# Nanobody design review: a YlxR family protein from Mycoplasmatota

Target sequence: MKKYTRKCIVDQKIYPVEDLIRFTYSSDKLIIDKFFDKKIGGRGAYIFADYDKIQYAIKKRLFNRAFKTKIPANTYQNLANEVEIIWKKPKSESQM

Starting nanobody, numbered sequentially along the chain: EVQLVESGGGLVQAGGSLRLSCAASGFTGGIYRTGWYRQAPGKQRVVVASILNRVNINYANSVKGRFTISRDNAKNTVYLQMNSLKPEDTAVYYCARRDILDVSEKLSWGQGTQVTVSS

All structures and shifts in binding described here are computed predictions, not measurements.

## 1. R54W and N56S

Both changes fall in CDR2 of the starting design, the first incumbent. Binder Arg54 has no consistent partner on the target, and Asn56 only grazes target Trp87.

The variant underperforms by a wide margin in silico and is dropped. The model cannot place it on the target with confidence, so its contacts are unknown. The bulky indole may be hard to fit, or the shorter serine may lose a useful polar reach, but the two effects cannot be separated.

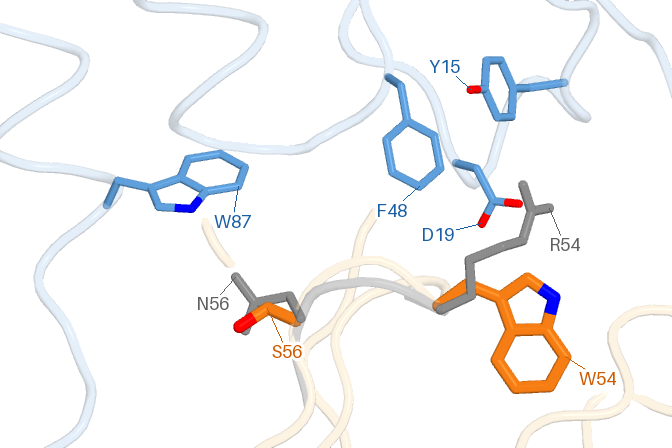
R54W and N56S overlaid on the incumbent's pose near target Tyr15, Asp19, Phe48 and Trp87, with old side chains gray, new ones orange and target residues blue. Here and below, any dashes link polar atoms that lie close in one sampled model; only those that persist from model to model count as bonds in the text.

## 2. K106P

This change puts proline in CDR3 in place of Lys106, which makes no lasting contact with the target.

Predicted affinity is lower, and the incumbent stays. No reliable bound arrangement emerges. Proline restricts the backbone and removes an amide hydrogen, so it may disturb the shape of the loop that presents binder Ile100 and Leu101 to the target.

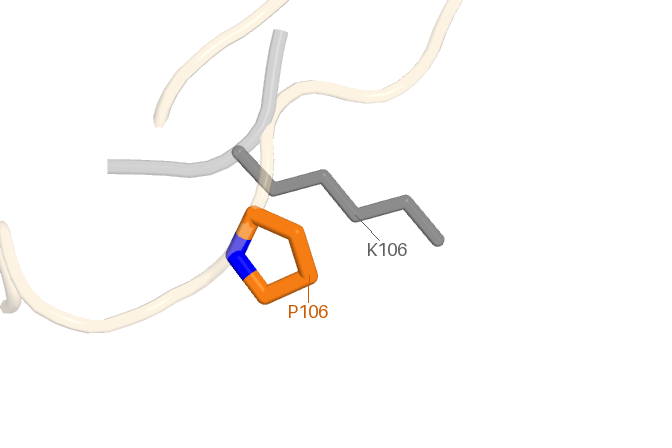
K106P, with no target residue near enough to be drawn.

## 3. R54K

Binder Arg54, in CDR2 and without a regular target contact, becomes lysine.

The variant comes out about level in the prediction, and arginine is retained. Lys54 finds no steady partner either. Exchanging one long, flexible, positive side chain for another probably matters little where neither is engaged.

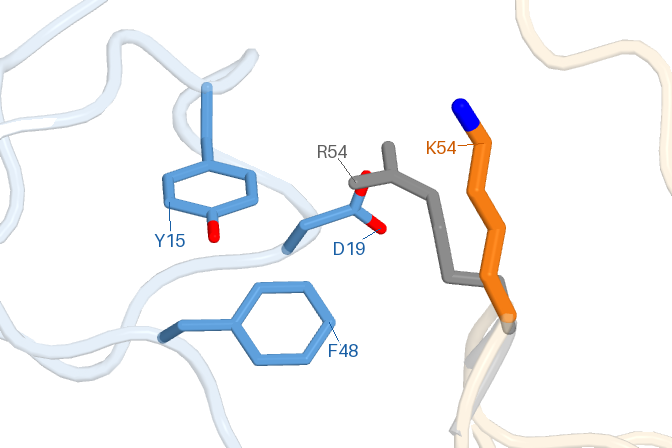
R54K beside target Tyr15, Asp19 and Phe48.

## 4. I100L

Leucine replaces CDR3 Ile100, which rests against Ile86 and Trp87 on a target helix.

Predicted affinity is essentially unchanged, so the incumbent keeps isoleucine. Leu100 lies against the same residues. This hydrophobic patch appears to accept either branching pattern in an aliphatic side chain of this size.

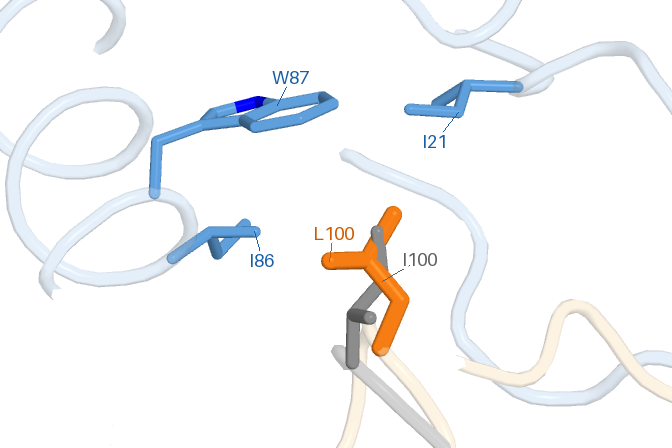
I100L with target Ile21, Ile86 and Trp87.

## 5. I57T

CDR2 Ile57, which has no persistent contact with the target, becomes the smaller and more polar threonine.

The variant comes out behind in the prediction and is set aside. Its placement on the target is uncertain, and contacts do not explain the loss. One possibility is that isoleucine supports CDR2 through hydrophobic packing within the nanobody.

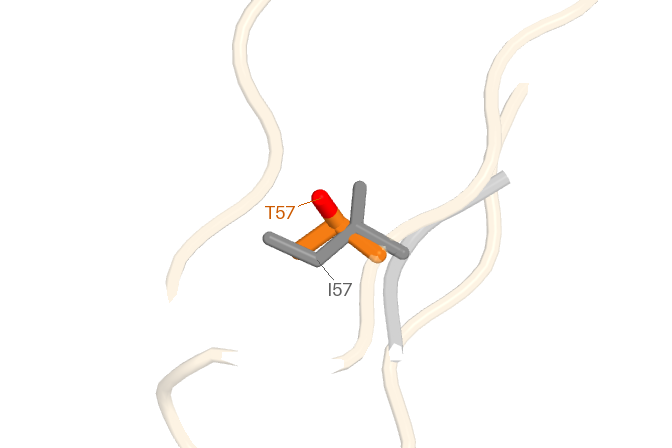
I57T, with no target residue within drawing distance.

## 6. L52R and I100W

CDR2 Leu52 becomes arginine, and CDR3 Ile100 becomes tryptophan. The leucine brushes target Ala49 and Trp87, while the isoleucine sits against target Ile86 and Trp87.

Predicted affinity is far lower, and neither change is kept. The model settles on no dependable complex. Both substitutions add bulk near target Trp87, and arginine also brings a charge to a largely nonpolar surface. Crowding or the cost of burying that charge is plausible, but neither change can be blamed alone.

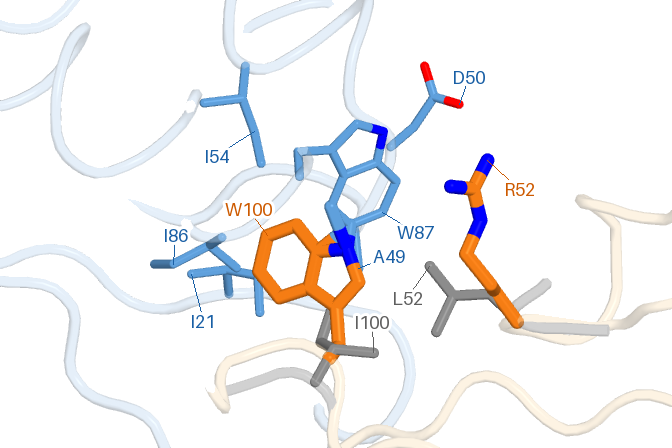
L52R and I100W among target Ile21, Ala49, Asp50, Ile54, Ile86 and Trp87.

## 7. L52V and R54H

Within CDR2, valine replaces Leu52, which lightly touches target Ala49 and Trp87, and histidine replaces the unengaged Arg54.

The variant roughly matches the incumbent in silico and is not adopted. Val52 has no steady target contact, His54 lies against target Phe48, and binder Ile31 gains a contact with target Ala49. Small gains and losses may cancel, or these contacts may simply carry little weight.

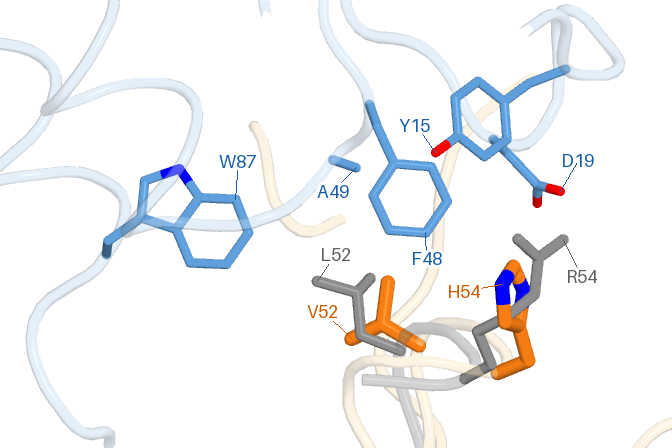
L52V and R54H near target Tyr15, Asp19, Phe48, Ala49 and Trp87.

## 8. R33Y

Tyrosine replaces Arg33 in CDR1, a residue with no stable partner on the target.

The variant falls far behind in the prediction, leaving the starting design in place. No convincing binding mode is found. Position 33 lies near the target loop carrying Pro90 and Glu93, and a rigid aromatic ring may obstruct that loop where a flexible arginine can bend away.

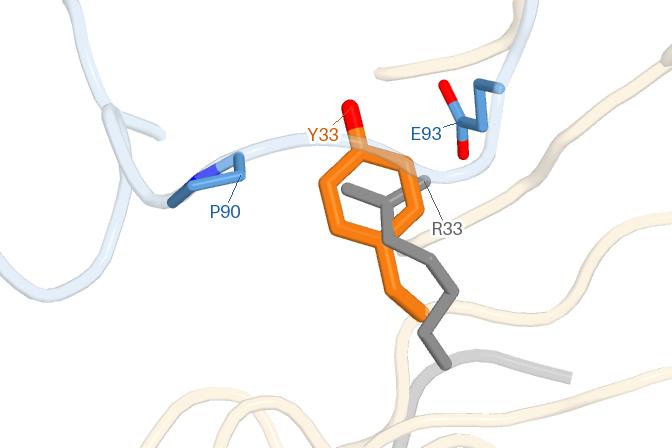
R33Y with target Pro90 and Glu93.

## 9. L107D

CDR3 Leu107, which makes no sustained target contact, becomes aspartate.

The variant underperforms in silico and is discarded. Asp107 does not engage the target either, so direct contacts offer no explanation. Trading a hydrophobic side chain for a short, charged one may unsettle the base of CDR3.

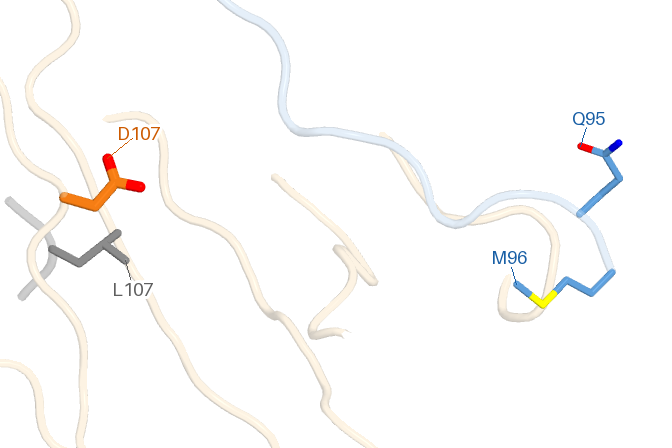
L107D near target Gln95 and Met96.

## 10. R33S

CDR1 Arg33, which holds no steady contact with the target, becomes serine.

Predicted affinity is higher, and this variant becomes the incumbent. Ser33 forms a hydrogen bond with target Glu93. Elsewhere, binder Ile31 gains packing against target Phe36, and binder Glu105 against target Pro90.

A small polar residue probably lets the target's Pro90 to Glu93 segment settle closer while offering it a hydroxyl. That reading also fits the poor showing of tyrosine, whose hydroxyl comes on a large ring. Arginine might look like the natural partner for glutamate, but it forms no steady salt bridge here.

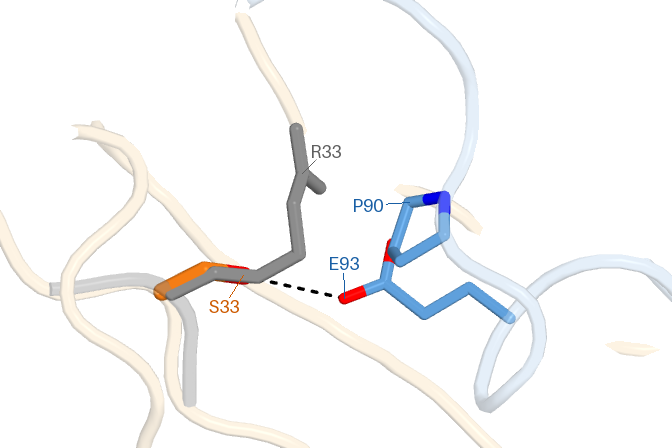
R33S with target Pro90 and Glu93.

## 11. I31P and V103P

With Ser33 carried forward, prolines replace CDR1 Ile31 and CDR3 Val103. Ile31 rests against target Ile21 and Phe36, while Val103 only skims target Lys34.

The variant comes out ahead in the prediction, and both prolines join the incumbent. Pro31 keeps the contact with target Ile21 and meets Ala49 in place of Phe36. Pro103 has no regular target contact.

The compact ring at position 31 may suit this nonpolar surface, and either proline could stiffen its loop in a favorable shape. Neither is tested alone, so the gain belongs to the pair.

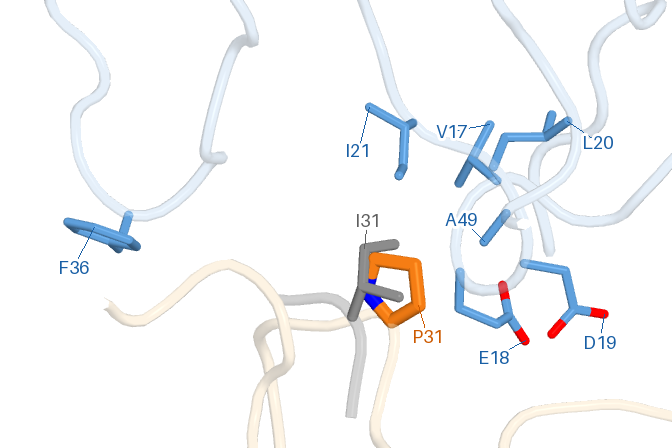
I31P among target residues including Leu20, Ile21, Phe36 and Ala49.

## 12. G30Q and S50G

Glutamine replaces CDR1 Gly30, which makes glancing contact with target Phe35. Glycine replaces CDR2 Ser50, which hydrogen-bonds to target Glu93.

Predicted affinity is much lower, and the incumbent stands. The variant has no trustworthy modelled position on the target. S50G necessarily removes the hydroxyl available to Glu93, while G30Q may restrict the backbone just before binder Pro31. Either or both could account for the loss.

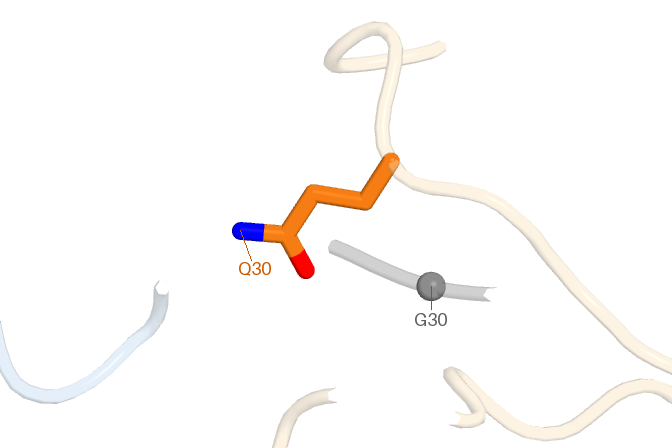
G30Q overlaid on the incumbent's pose, with no target residue close enough to show.

## 13. K106P

The CDR3 change from variant 2 is now made in the incumbent carrying Pro31, Ser33 and Pro103. Binder Lys106 still lacks a consistent target partner.

The variant underperforms heavily in silico and is rejected. The model again fails to place it reliably. A loss in both backgrounds suggests that CDR3 needs a backbone geometry or amide hydrogen at this position that proline cannot supply.

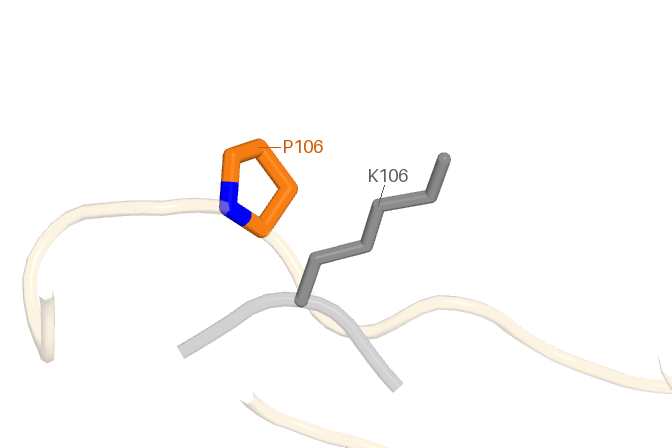
K106P, with no target residue in drawing range.

## 14. G29S and S104G

CDR1 Gly29 becomes serine, and CDR3 Ser104 becomes glycine. Neither original residue is in steady contact with the target.

The variant comes out far behind in the prediction and is not kept. Ser29 grazes target Phe35 and Phe36, while Gly104 stays unengaged. Binder Pro31 gains a contact with target Leu20, and binder Arg98 forms a salt bridge with target Glu93, but the hydrogen bond from binder Ser50 to Glu93 disappears.

These shifts suggest that altered loop flexibility rearranges the interface at some distance from the changes. A new salt bridge does not by itself make a better design.

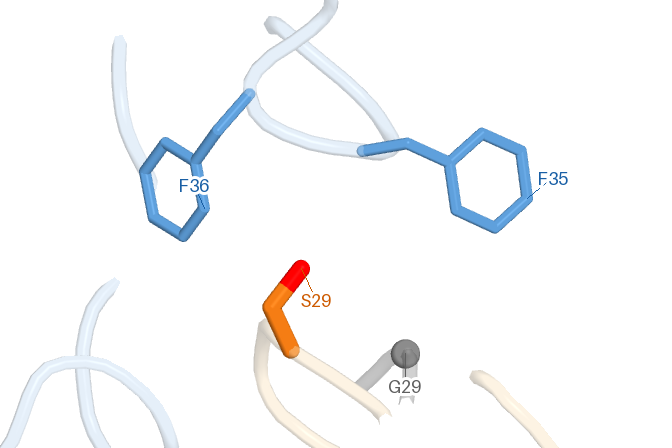
G29S beside target Phe35 and Phe36.

## 15. G29S and K106P

This variant combines serine at CDR1 position 29 with proline at CDR3 position 106. In the incumbent, neither Gly29 nor Lys106 has a lasting target contact.

Predicted affinity is far lower, so the incumbent is unchanged. No bound structure is dependable enough to interpret. K106P alone causes a large loss in this background and could be sufficient here, which leaves the share of G29S unclear.

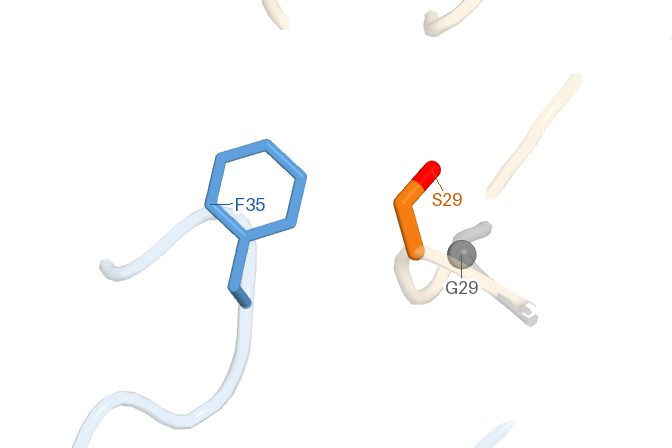
G29S, from the variant that also carries K106P, near target Phe35.

## 16. G29S

Here the only change is serine for CDR1 Gly29, which has no regular partner on the target.

The variant underperforms in silico, and glycine stays. Ser29 makes no steady contact, so the interface gives no direct reason. Glycine may permit a CDR1 turn that is strained with serine. The loss is smaller than in variants 14 and 15, suggesting that S104G and K106P each add a cost alongside G29S.

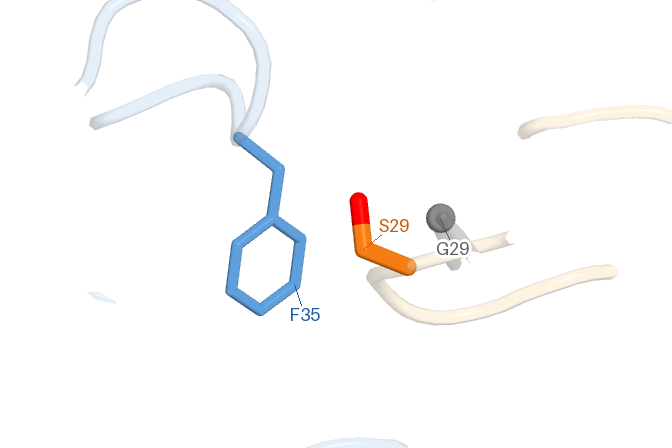
G29S near target Phe35.

## The best design

The best design is variant 11, which carries I31P, R33S and V103P. It comes out far ahead of the starting nanobody in the prediction, with moderate confidence in its modelled interface.

Final sequence: EVQLVESGGGLVQAGGSLRLSCAASGFTGGPYSTGWYRQAPGKQRVVVASILNRVNINYANSVKGRFTISRDNAKNTVYLQMNSLKPEDTAVYYCARRDILDPSEKLSWGQGTQVTVSS

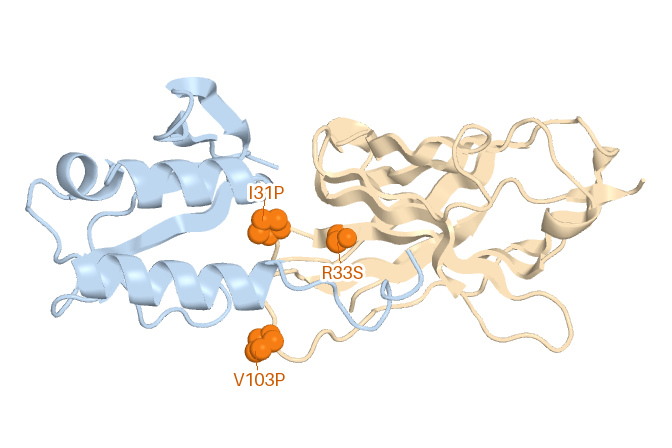
The whole final complex, with the target pale blue, the binder pale orange and side chains that differ from the start as orange spheres.

## What this target wants from a binder

The predictions favor moderately sized nonpolar residues against the target's hydrophobic surfaces. Binder Ile100 meets target Trp87, and leucine serves about equally well in the starting background. Binder Leu101 lies against target Ile32, Lys34 and Ile86, and binder Pro31 against target Ile21 and Ala49. Pro31 is best kept with Pro103, since their benefit is seen only together.

CDR2 combines packing with short polar side chains. Binder Asn53 and Val55 cover target Phe48, binder Asn53 and Asn56 hydrogen-bond to the backbone of target Ala49, and Asn56 also bonds to target Asp50. Framework Arg71 supplies a salt bridge to target Asp19. Binder Arg54 ends up near the like-charged target Lys13, although no replacement tried in the starting background helps.

Along the target's C-terminal loop, the predictions favor a small hydroxyl-bearing residue at binder position 33, and probably at 50. Ser50 bonds to target Glu93 in the final model, whereas the Ser33 bond seen in variant 10 is not evident, so small size may be what matters at 33. Binder Arg98 and Glu105 rest on target Pro90, and Glu105 also bonds to the backbone of target Lys91. Binder Tyr37 bonds to target Ser92, while binder Val47 and Asn58 meet target Met96. Most of these contacts are not tested by individual changes.

The predictions argue against Tyr33, Pro106, Ser29, Thr57 and Asp107 in the binder, each of which loses ground alone despite replacing a residue with no steady target contact. They also disfavor the pairs R54W with N56S, L52R with I100W, G30Q with S50G, and G29S with S104G. Overall, they favor compact side chains at 31 and 33, aliphatic packing from CDR3, and keeping the residues that appear to hold the loops in shape.